Interviewer: The target is a SnoaL-like protein from Marinicella, possibly a single domain of it: MNNDPLKITELYFNLSNQANLNAIELLFHPEATYSSAHTGLYYGIDDIMAMMKKFFDQFSSIHWQINAMKATDQHITETEFTCLTTDHSGVVVERSGVERLVVVDALIRHVEVR

The starting binder is an antibody Fv: VH: QVQLQESGPGLVKPSETLSLTCTVSGGSIKDRKQSWGWIRQPPGKGLEWIGSIHRGKLPNYNPSLKSRVTISVDTSKNQFSLKMNSMTAADTAVYYCARLEILLISAKIGHPDIYFDYWGQGTLVTVSS VL: QSALTQPPSVSGAPGQRVAISCTGSSANIGDDNDVHWYQQLPRTAPKLLIYGNDERPSGVPDRFSGSQSGTSASLVITGLQPEDEADYFCQSTDDSLGKTVFGTGTKVTVL

Structure prediction before any mutation:
């Protein structure tokens, strides 16, 4: 598996834009953790994937635009994004944020979204 | 030192269902970092991938076999299994179970780049009346 | 009808170099999919020999090497030994077929 945290992070966002939850699941360590200021705190891959399914199910379309991405350390990436969502009523929301991934041995161990 | 061993019937009648199990030792099927697969080889011929189960729950099947193949995990027995319906003489082959590693996930189609690092010894399945 | 084609056989004397080609297409090897190689000794299961085009697992001698270029790959055996007499298979992902594919296989005979 590729150990480059930037490549894993790029793939994670690309798969998110495809809503490919099965492929996203392959990127996570089974005991990974997920912290979001918006959706809460999740422990383990099953809880993370359940949260992601509920999140994606809210929208008829969703897109993450990457504005900047950098490695802040040999295991940590930081991504500035703009997320555009359209819900099932046609309401469009645009939100910007910062997402940090901790990647060890080519698996995501932690995600922090603010 | 993971070891894999196939078990199941060596003879299956046409139209019946093949059921094989792979017993894992020296490792744990509960380890959700691991992925497992089935490959077959008709006598004197090449290898054909049947399918895989990734991270203990995500099946991925050869499209030409998908309609009649199921791969599942039994964590209580440290086993994973292959079920293949509607067997014909063309399905006569040595069946191997294997552990696999995911090297790269293709974003275009989501099919992972995989390789098989440990193989069972194989079991011959003959389809005959 | 394999998407990956290999010569049916190659041969060499002990100490010689042999090369085994694996010919694919733009749908597999040519679409940035890595090539993996397996050795199958007579009446045994396949054994991983090369992964990721050119990586050797622990325990595989350095006289085995792999390479990839364009839509093809090659396995090279230098210093050929009698125990190298086996069938060799390449393997990759085919994006058009949406599956893992194995090559047609090559029998190496040591003279």
């Amino acid at each position: 598996m590729n150990n480059d945290p930037l490549k894993i992070t790029e793939l994670y966002f690309n798969l998110s834009n495809q809503a490919n939850l099965n492929a996203i699941e392959l990127l996570f360590h089974p005991e990974a953790t997920y912290s979001s200021a918006h959706t809460g705190l999740y422990y383990g891959i099953d809880d993370i994937m359940a949260m992601m399914k509920k999140f994606f199910d809210q929208f008829s379309s969703i897109h993450w635009q990457i504005n900047a991405m950098k490695a802040t350390d040999q295991h940590i990436t930081e991504t500035e994004f703009t997320c555009l969502t359209t819900d099932h009523s046609g309401v469009v929301v645009e939100r910007s944020g910062v997402e940090r991934l901790v990647v060890v041995d080519a698996l995501i161990r932690h995600v922090e979204v603010r | 030192q993971v070891q894999l061993q196939e078990s199941g019937p060596g003879l299956v009648k046409p139209s019946e269902t093949l059921s094989l199990t792979c017993t894992v030792s020296g490792g744990s099927i509960k380890d959700r970092k691991q992925s497992w697969g089935w490959i077959r080889q008709p006598p004197g011929k090449g290898l054909e991938w049947i399918g895989s189960i990734h991270r203990g729950k995500l099946p991925n099947y050869n499209p030409s076999l998908k309609s009649r193949v199921t791969i599942s995990v039994d964590t209580s027995k440290n086993q994973f299994s292959l079920k293949m319906n509607s067997m014909t003489a063309a399905d006569t082959a040595v069946y191997y179970c294997a552990r696999l590693e995911i090297l790269l996930i293709s974003a275009k189609i989501g099919h992972p780049d995989i390789y098989f690092d440990y193989w069972g010894q194989g079991t011959l399945v003959t389809v005959s009346s | 009808q394999s998407a990956l084609t290999q010569p049916p056989s190659v041969s060499g004397a002990p100490g010689q170099r042999v090369a085994i080609s694996c010919t694919g297409s733009s749908a597999n090897i040519g679409d940035d999919n890595d090539v993996h190689w397996y050795q199958q000794l007579p009446r045994t299961a396949p054994k991983l020999l090369i992964y990721g085009n050119d990586e050797r697992p622990s325990g595989v001698p350095d006289r085995f090497s792999g390479s990839q270029s364009g839509t093809s790959a090659s396995l090279v055996i230098t210093g050929l030994q009698p125990e190298d007499e086996a069938d060799y298979f390449c393997q990759s992902t085919d994006d058009s077929l949406g599956k893992t594919v194995f090559g047609t296989g090559t029998k190496v005979t040591v003279l």

Where do they meet?

Designer: Around the target's L26. H: and L: mark the heavy and light chains, each numbered sequentially, and unprefixed residues belong to the target. H:H54, H:I102 and H:I105 pack against L26, while H:R55 hydrogen-bonds to its backbone. H:R32 and H:K57 form salt bridges with E25 and D46, and the backbone of H:A107 bonds to Q18. Every structure and outcome here is computed, with no binding measurements behind it.

Interviewer: Would H:K33L/H:L58I/H:I109N count as affinity maturation?

Designer: Yes, predicted affinity rises, and this becomes the parent sequence. In CDR-H2, H:I58 reaches N22 and L26 as well as E25, where leucine meets only E25. In CDR-H3, H:N109 gains a backbone hydrogen bond to N20. In CDR-H1, H:L33 keeps P30 but gives up L107. A closer fit along the target's helix may help, though no single replacement can take the credit.

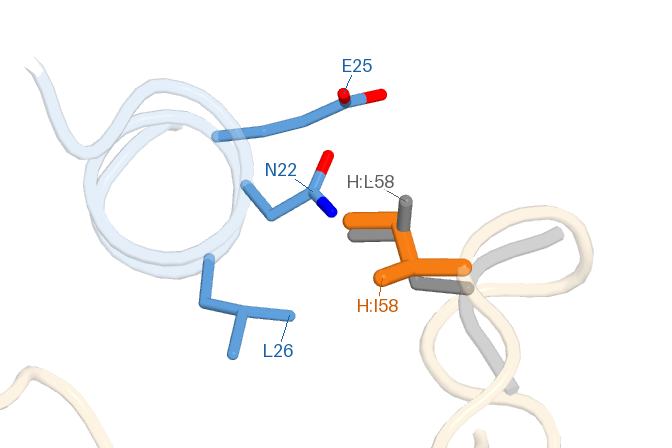
H:L58I beside N22, E25 and L26, with the old side chain gray, the new one orange and target residues blue. Only one of the repeated predictions is pictured each time, with dashes for its possible hydrogen bonds; some don't hold up in repeat predictions, and the text doesn't count them.

Interviewer: If H:L104S were built, would it beat the parent sequence?

Designer: Most likely, yes, by the prediction, so it is carried forward. This CDR-H3 leucine only grazes N2, and serine makes no lasting contact. The contacts don't explain the gain; perhaps a small polar residue suits a position with little to bury.

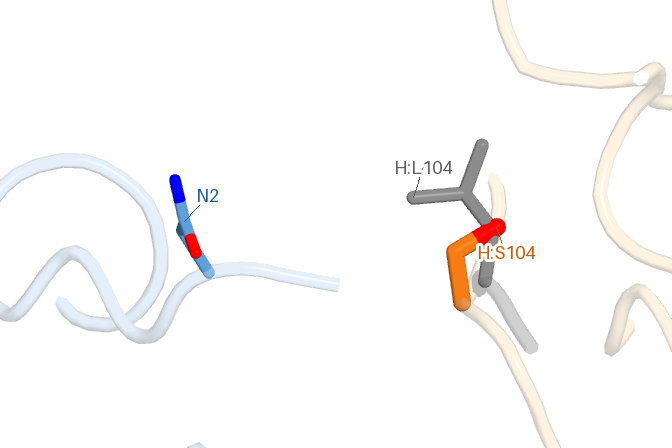
H:L104S near the target's N2.

Interviewer: Is H:A107G/H:N109D/L:D34N beneficial, detrimental or neutral?

Designer: Strongly detrimental, as modelled. H:G107 loses the backbone bond to Q18, and H:D109 the one to N20. Glycine's flexibility may loosen the loop. Position L:34, in CDR-L1, has no steady contact either way.

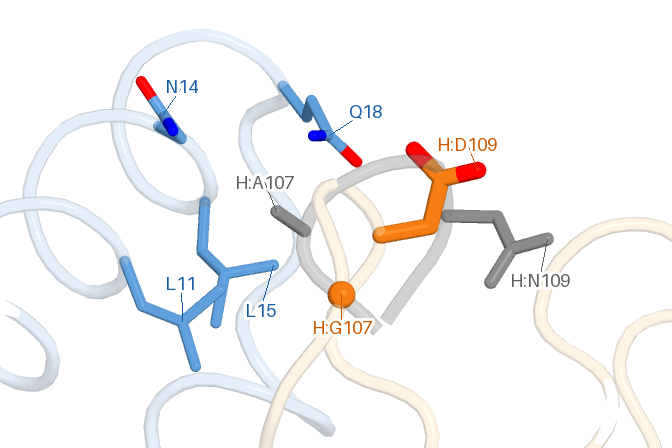
H:N109D and H:A107G with L11, N14, L15 and Q18.

Interviewer: True or false: H:L33M/H:A107D/H:K108L would cost some binding.

Designer: True, the prediction is weaker binding. Yet H:M33 adds H29 and L107, H:D107 adds a backbone bond to N14, and H:L108 retains lysine's backbone bond to Q18. Meanwhile H:R55 and H:P112 let go of L26, which may outweigh those additions.

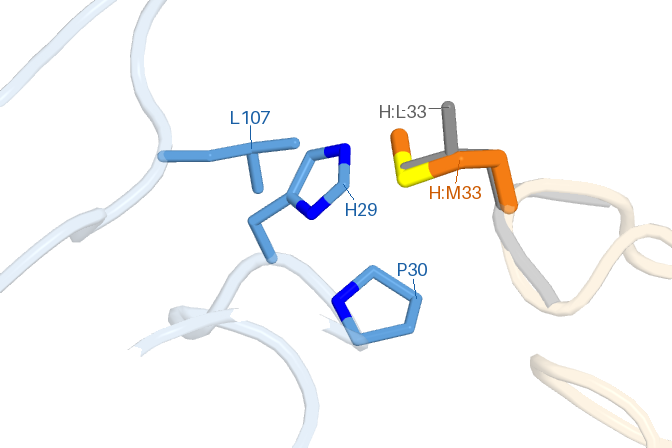
H:L33M with H29, P30 and L107.

Interviewer: Does H:R32P/H:K108R/H:G110S mature affinity?

Designer: No, predicted affinity erodes sharply. Proline still rests on P30 but has no charge to pair with E25 and D46. H:R108 loses the bond to Q18, and H:S110 loses glycine's light touch on L15, Q18, N20 and A23. Both the acidic patch and the loop contacts suffer, so the blame may be shared.

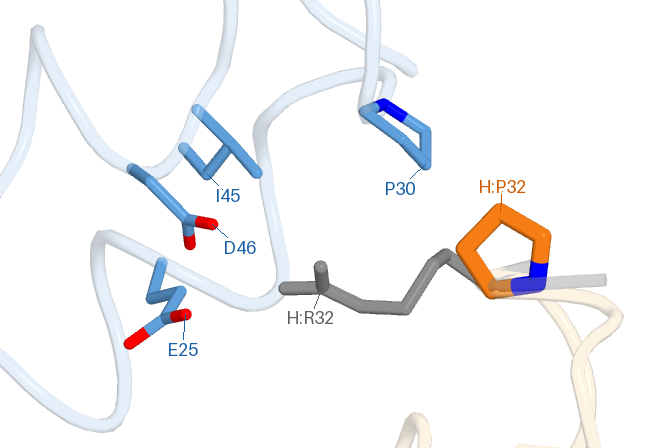
H:R32P with E25, P30, I45 and D46.

Interviewer: Would a variant with H:L103Y outbind the parent sequence?

Designer: Probably not; they come out about even in the prediction, and the parent sequence stays. Leucine in this CDR-H3 position brushes M1, while tyrosine makes a backbone-to-backbone hydrogen bond with it. Chain ends are often mobile, which could make that bond worth little.

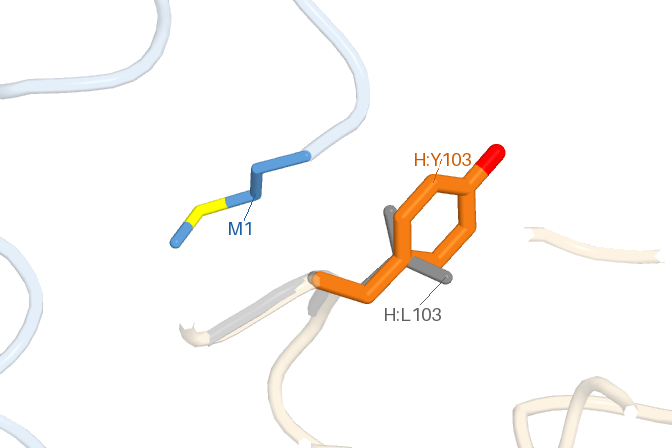
H:L103Y beside the target's M1.

Interviewer: Which label fits H:R55T/H:I105V/H:S106T: beneficial, detrimental or neutral?

Designer: Detrimental, by a wide predicted margin. H:V105 still packs against L26 and L27, and H:T106 skims L11 and L15 as serine does. The clearest change is at H:55, where threonine is probably too short to reach L26's backbone. The salt bridge from H:K57 to E25 also goes.

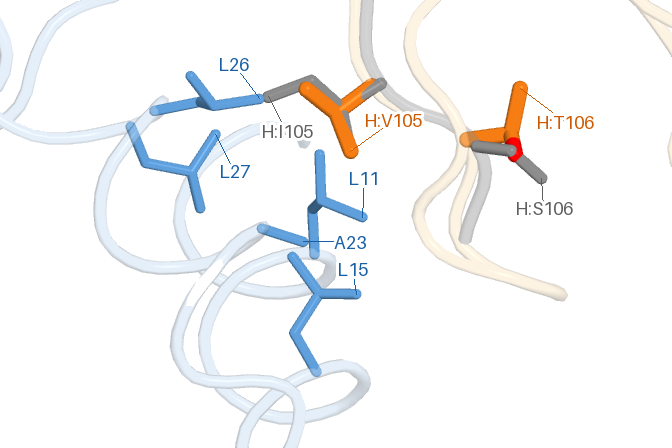
H:I105V and H:S106T with L11, L15, A23, L26 and L27.

Interviewer: True or false: H:L103F/H:N109Y/H:G110V would give up binding.

Designer: True, a great deal is predicted to be lost. H:F103 only grazes M1, like leucine. H:Y109 no longer bonds to N20, and H:V110 loses glycine's contacts. Larger side chains may keep this stretch of CDR-H3 from lying close to the target.

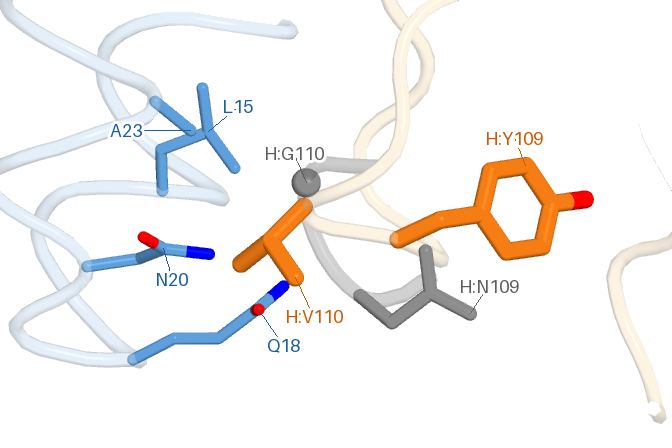
H:N109Y and H:G110V with L15, Q18, N20 and A23.

Interviewer: Would you call H:L33M/H:I58Y/H:A107H affinity-maturing?

Designer: No, computed affinity falls. H:M33 picks up L107. H:Y58 gains a hydrogen bond to E25 but leaves L26, as does H:H54. H:H107 exchanges the Q18 bond for packing on L11. The new contacts apparently fail to repay the lost ones.

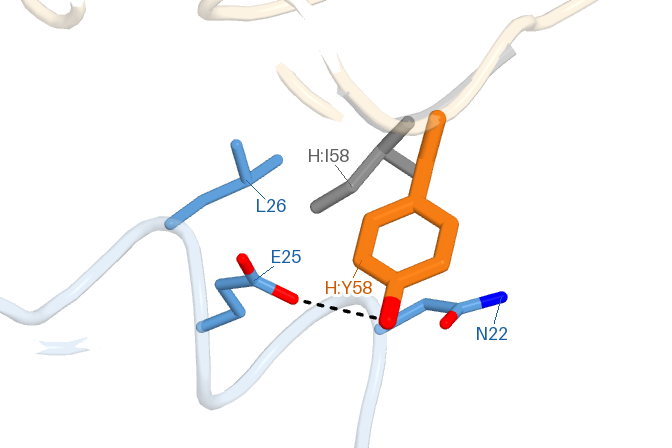
H:I58Y with N22, E25 and L26.

Interviewer: Suppose H:L33W/H:I105P/H:A107P were built. Would it bind better?

Designer: Probably not; it is predicted to fall far short. H:W33 spreads over H29, P30 and L107, but H:P105 keeps only L27, losing L26, and H:P107 loses Q18. Proline restricts the backbone and lacks an amide hydrogen, so it may distort the loop. H:R32 also parts from E25.

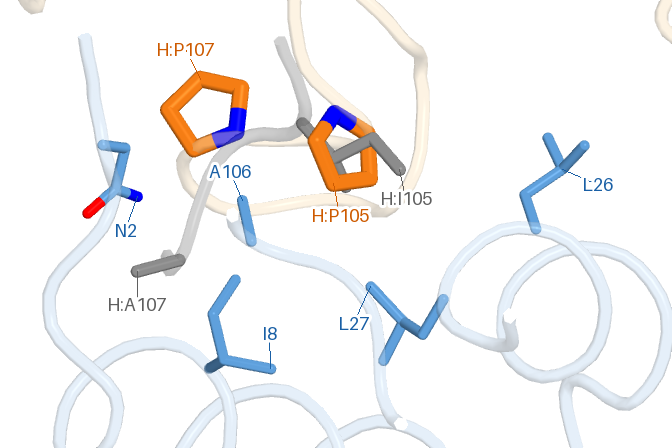
H:I105P and H:A107P with the target's N2, I8, L26, L27 and A106, the old binder laid onto the new pose.

Interviewer: Choose a label for H:S106W/H:N109M/H:G110R: beneficial, detrimental or neutral.

Designer: Heavily detrimental in the model. Despite its size, H:W106 merely brushes L11, while H:M109 and H:R110 hold nothing steadily. The N20 bond disappears, as does H:R55's bond to L26. The added bulk seems to unseat the loop.

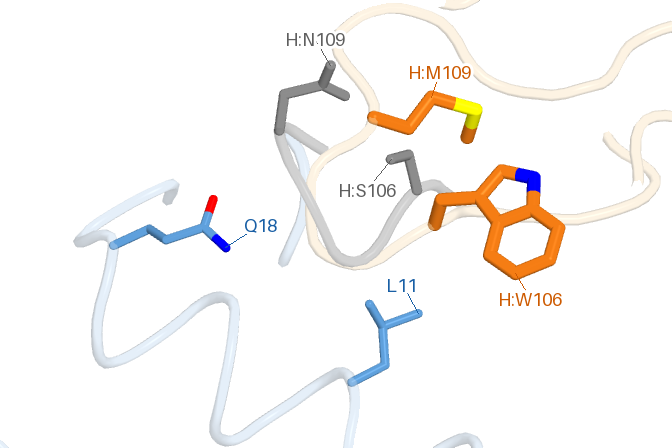
H:N109M and H:S106W with L11 and Q18.

Interviewer: True or false: H:R55I/H:K57E/H:I58N would weaken binding.

Designer: True, the predicted loss is large. No reliable pose emerges, so I can only reason from the parent sequence. Isoleucine's side chain cannot replace H:R55's hydrogen bond, glutamate at H:57 would face the like charges of E25 and D46, and asparagine removes hydrophobic packing at H:58.

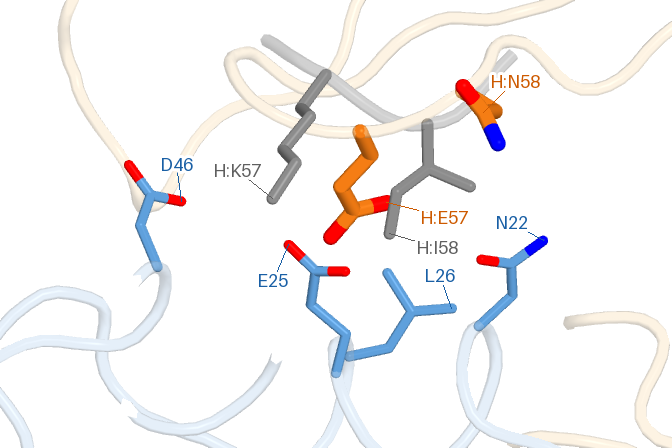
H:K57E and H:I58N with N22, E25, L26 and D46, the variant laid onto the earlier design's pose.

Interviewer: Is H:G110I an affinity-maturing replacement?

Designer: No, it severely erodes predicted affinity, and this round isolates the position. Isoleucine loses glycine's light contacts, the neighboring H:N109 loses N20, and H:H54 and H:I105 slip off L26 and L27 respectively. Glycine probably permits a close approach or a backbone turn that a branched side chain cannot.

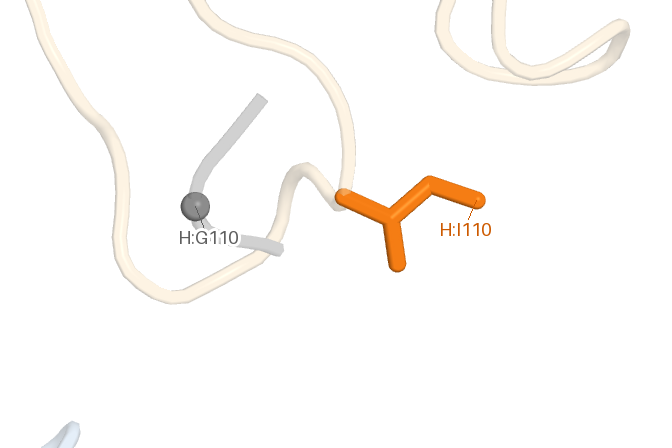
H:G110I, with the old binder laid onto the new pose and no target residue close enough to draw.

Interviewer: Would H:L33E/H:S106G/H:G110K, once built, beat the parent sequence?

Designer: Probably not; the prediction puts it far behind, with no trustworthy pose to read contacts from. It places a charge where H:L33 packs against P30, adds flexibility at H:106 and removes the glycine at H:110. Any of these could contribute.

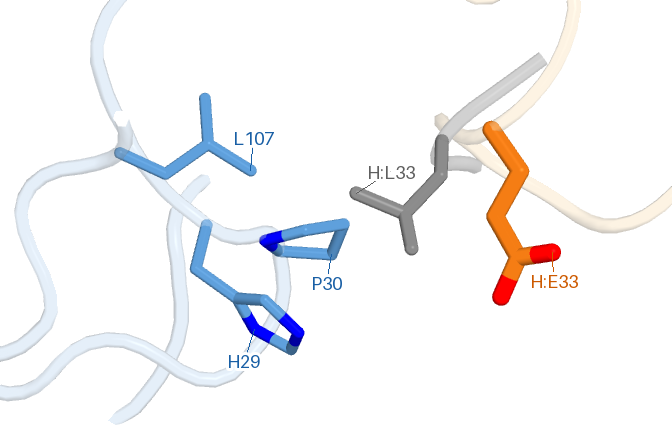
H:L33E with H29, P30 and L107.

Interviewer: How would you label H:G110S: beneficial, detrimental or neutral?

Designer: The prediction is detrimental, though less so than isoleucine. Serine has no steady contact, H:N109 again loses N20, and H:H54 and H:P112 leave L26. Even a small side chain seems to disturb the loop. The steeper fall with H:R32P/H:K108R/H:G110S suggests that its other replacements add harm.

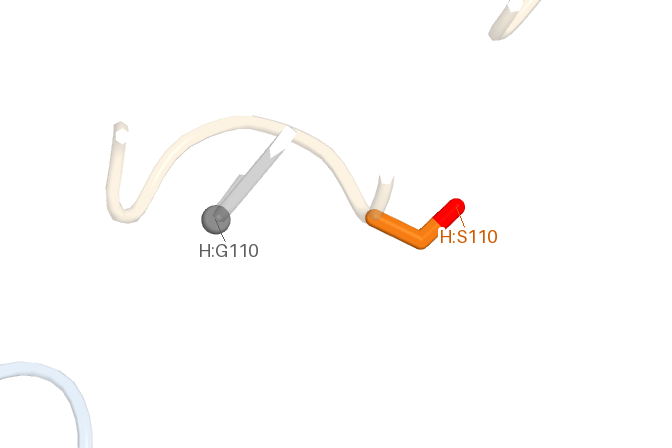
H:G110S, with the old binder laid onto the new pose and no target residue within drawing range.

Interviewer: True or false: H:H54F/H:K57H/H:L103Y would cost binding.

Designer: False; it gains predicted binding and becomes the parent sequence. H:F54 keeps histidine's packing on L26 with a more hydrophobic ring, a good match for leucine. H:H57 trades the salt bridges with E25 and D46 for a hydrogen bond to E25, and H:Y103 bonds to M1's backbone. Since H:L103Y alone is neutral, the gain probably involves the CDR-H2 pair, whose effects cannot be separated.

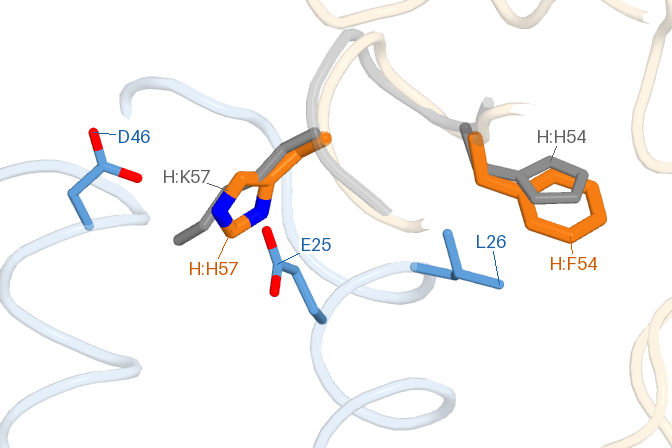
H:K57H and H:H54F with E25, L26 and D46.

Interviewer: Would H:L33R/H:F54Q/H:G110D qualify as affinity maturation?

Designer: No, modelled affinity drops steeply. H:R33 and H:Q54 still meet P30 and L26, but with more polar side chains. H:D110 bonds to N20 while H:N109 stops doing so, and the hydrogen bonds to the backbones of F28 and M1 vanish. Losing the glycine is a likely contributor, given the earlier rounds.

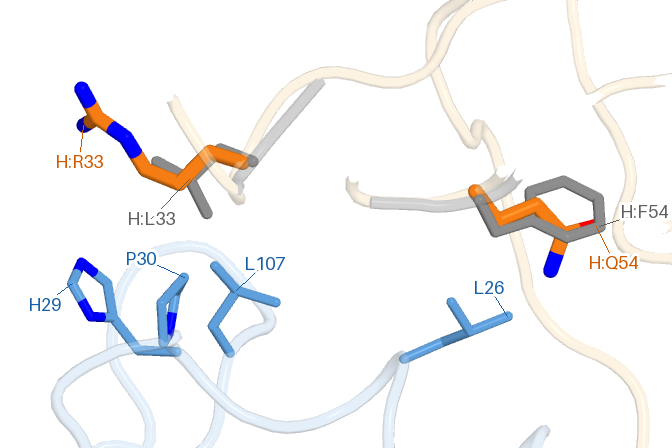
H:L33R and H:F54Q with L26, H29, P30 and L107.

Interviewer: Which design comes out best?

Designer: The one carrying H:K33L/H:H54F/H:K57H/H:L58I/H:L103Y/H:L104S/H:I109N. It is predicted to bind far better than the start, with a confidently modelled interface.

Its sequence is: VH: QVQLQESGPGLVKPSETLSLTCTVSGGSIKDRLQSWGWIRQPPGKGLEWIGSIFRGHIPNYNPSLKSRVTISVDTSKNQFSLKMNSMTAADTAVYYCARLEIYSISAKNGHPDIYFDYWGQGTLVTVSS VL: QSALTQPPSVSGAPGQRVAISCTGSSANIGDDNDVHWYQQLPRTAPKLLIYGNDERPSGVPDRFSGSQSGTSASLVITGLQPEDEADYFCQSTDDSLGKTVFGTGTKVTVL

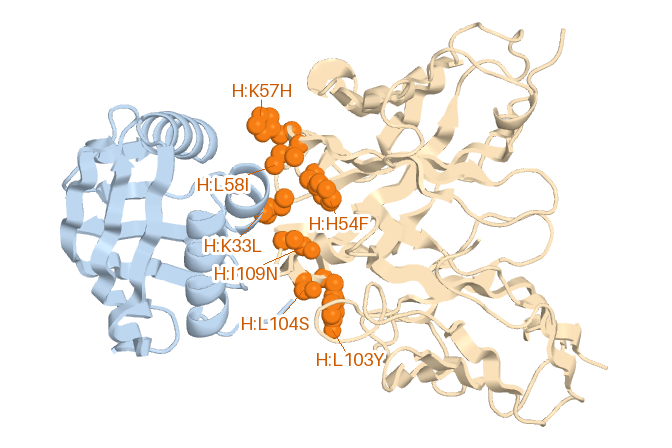
The whole final complex, target pale blue and binder pale orange, with side chains that differ from the start as orange spheres.

Interviewer: What does this target want from a binder?

Designer: The predictions favor hydrophobic side chains around L26, supplied by H:F54, H:I58, H:I102 and H:I105, with H:L33 against P30. They favor a long hydrogen-bond donor, H:R55, reaching the backbone of L26 and F28. At the acidic patch, H:R32 pairs with E25 and D46, while H:57 can manage with a histidine bonding to E25.

In CDR-H3, shape seems to matter most. The backbones of H:A107, H:K108 and H:N109 bond to Q18 and N20, serine is preferred over leucine at H:104, and the best-supported lesson is to keep glycine at H:110. The predictions also argue against prolines at H:105 and H:107, bulk at H:109 and negative charge facing E25 and D46, though those warnings come from combined replacements. Extra contacts at the rim do not appear to compensate for a looser hold on L26, Q18 or N20.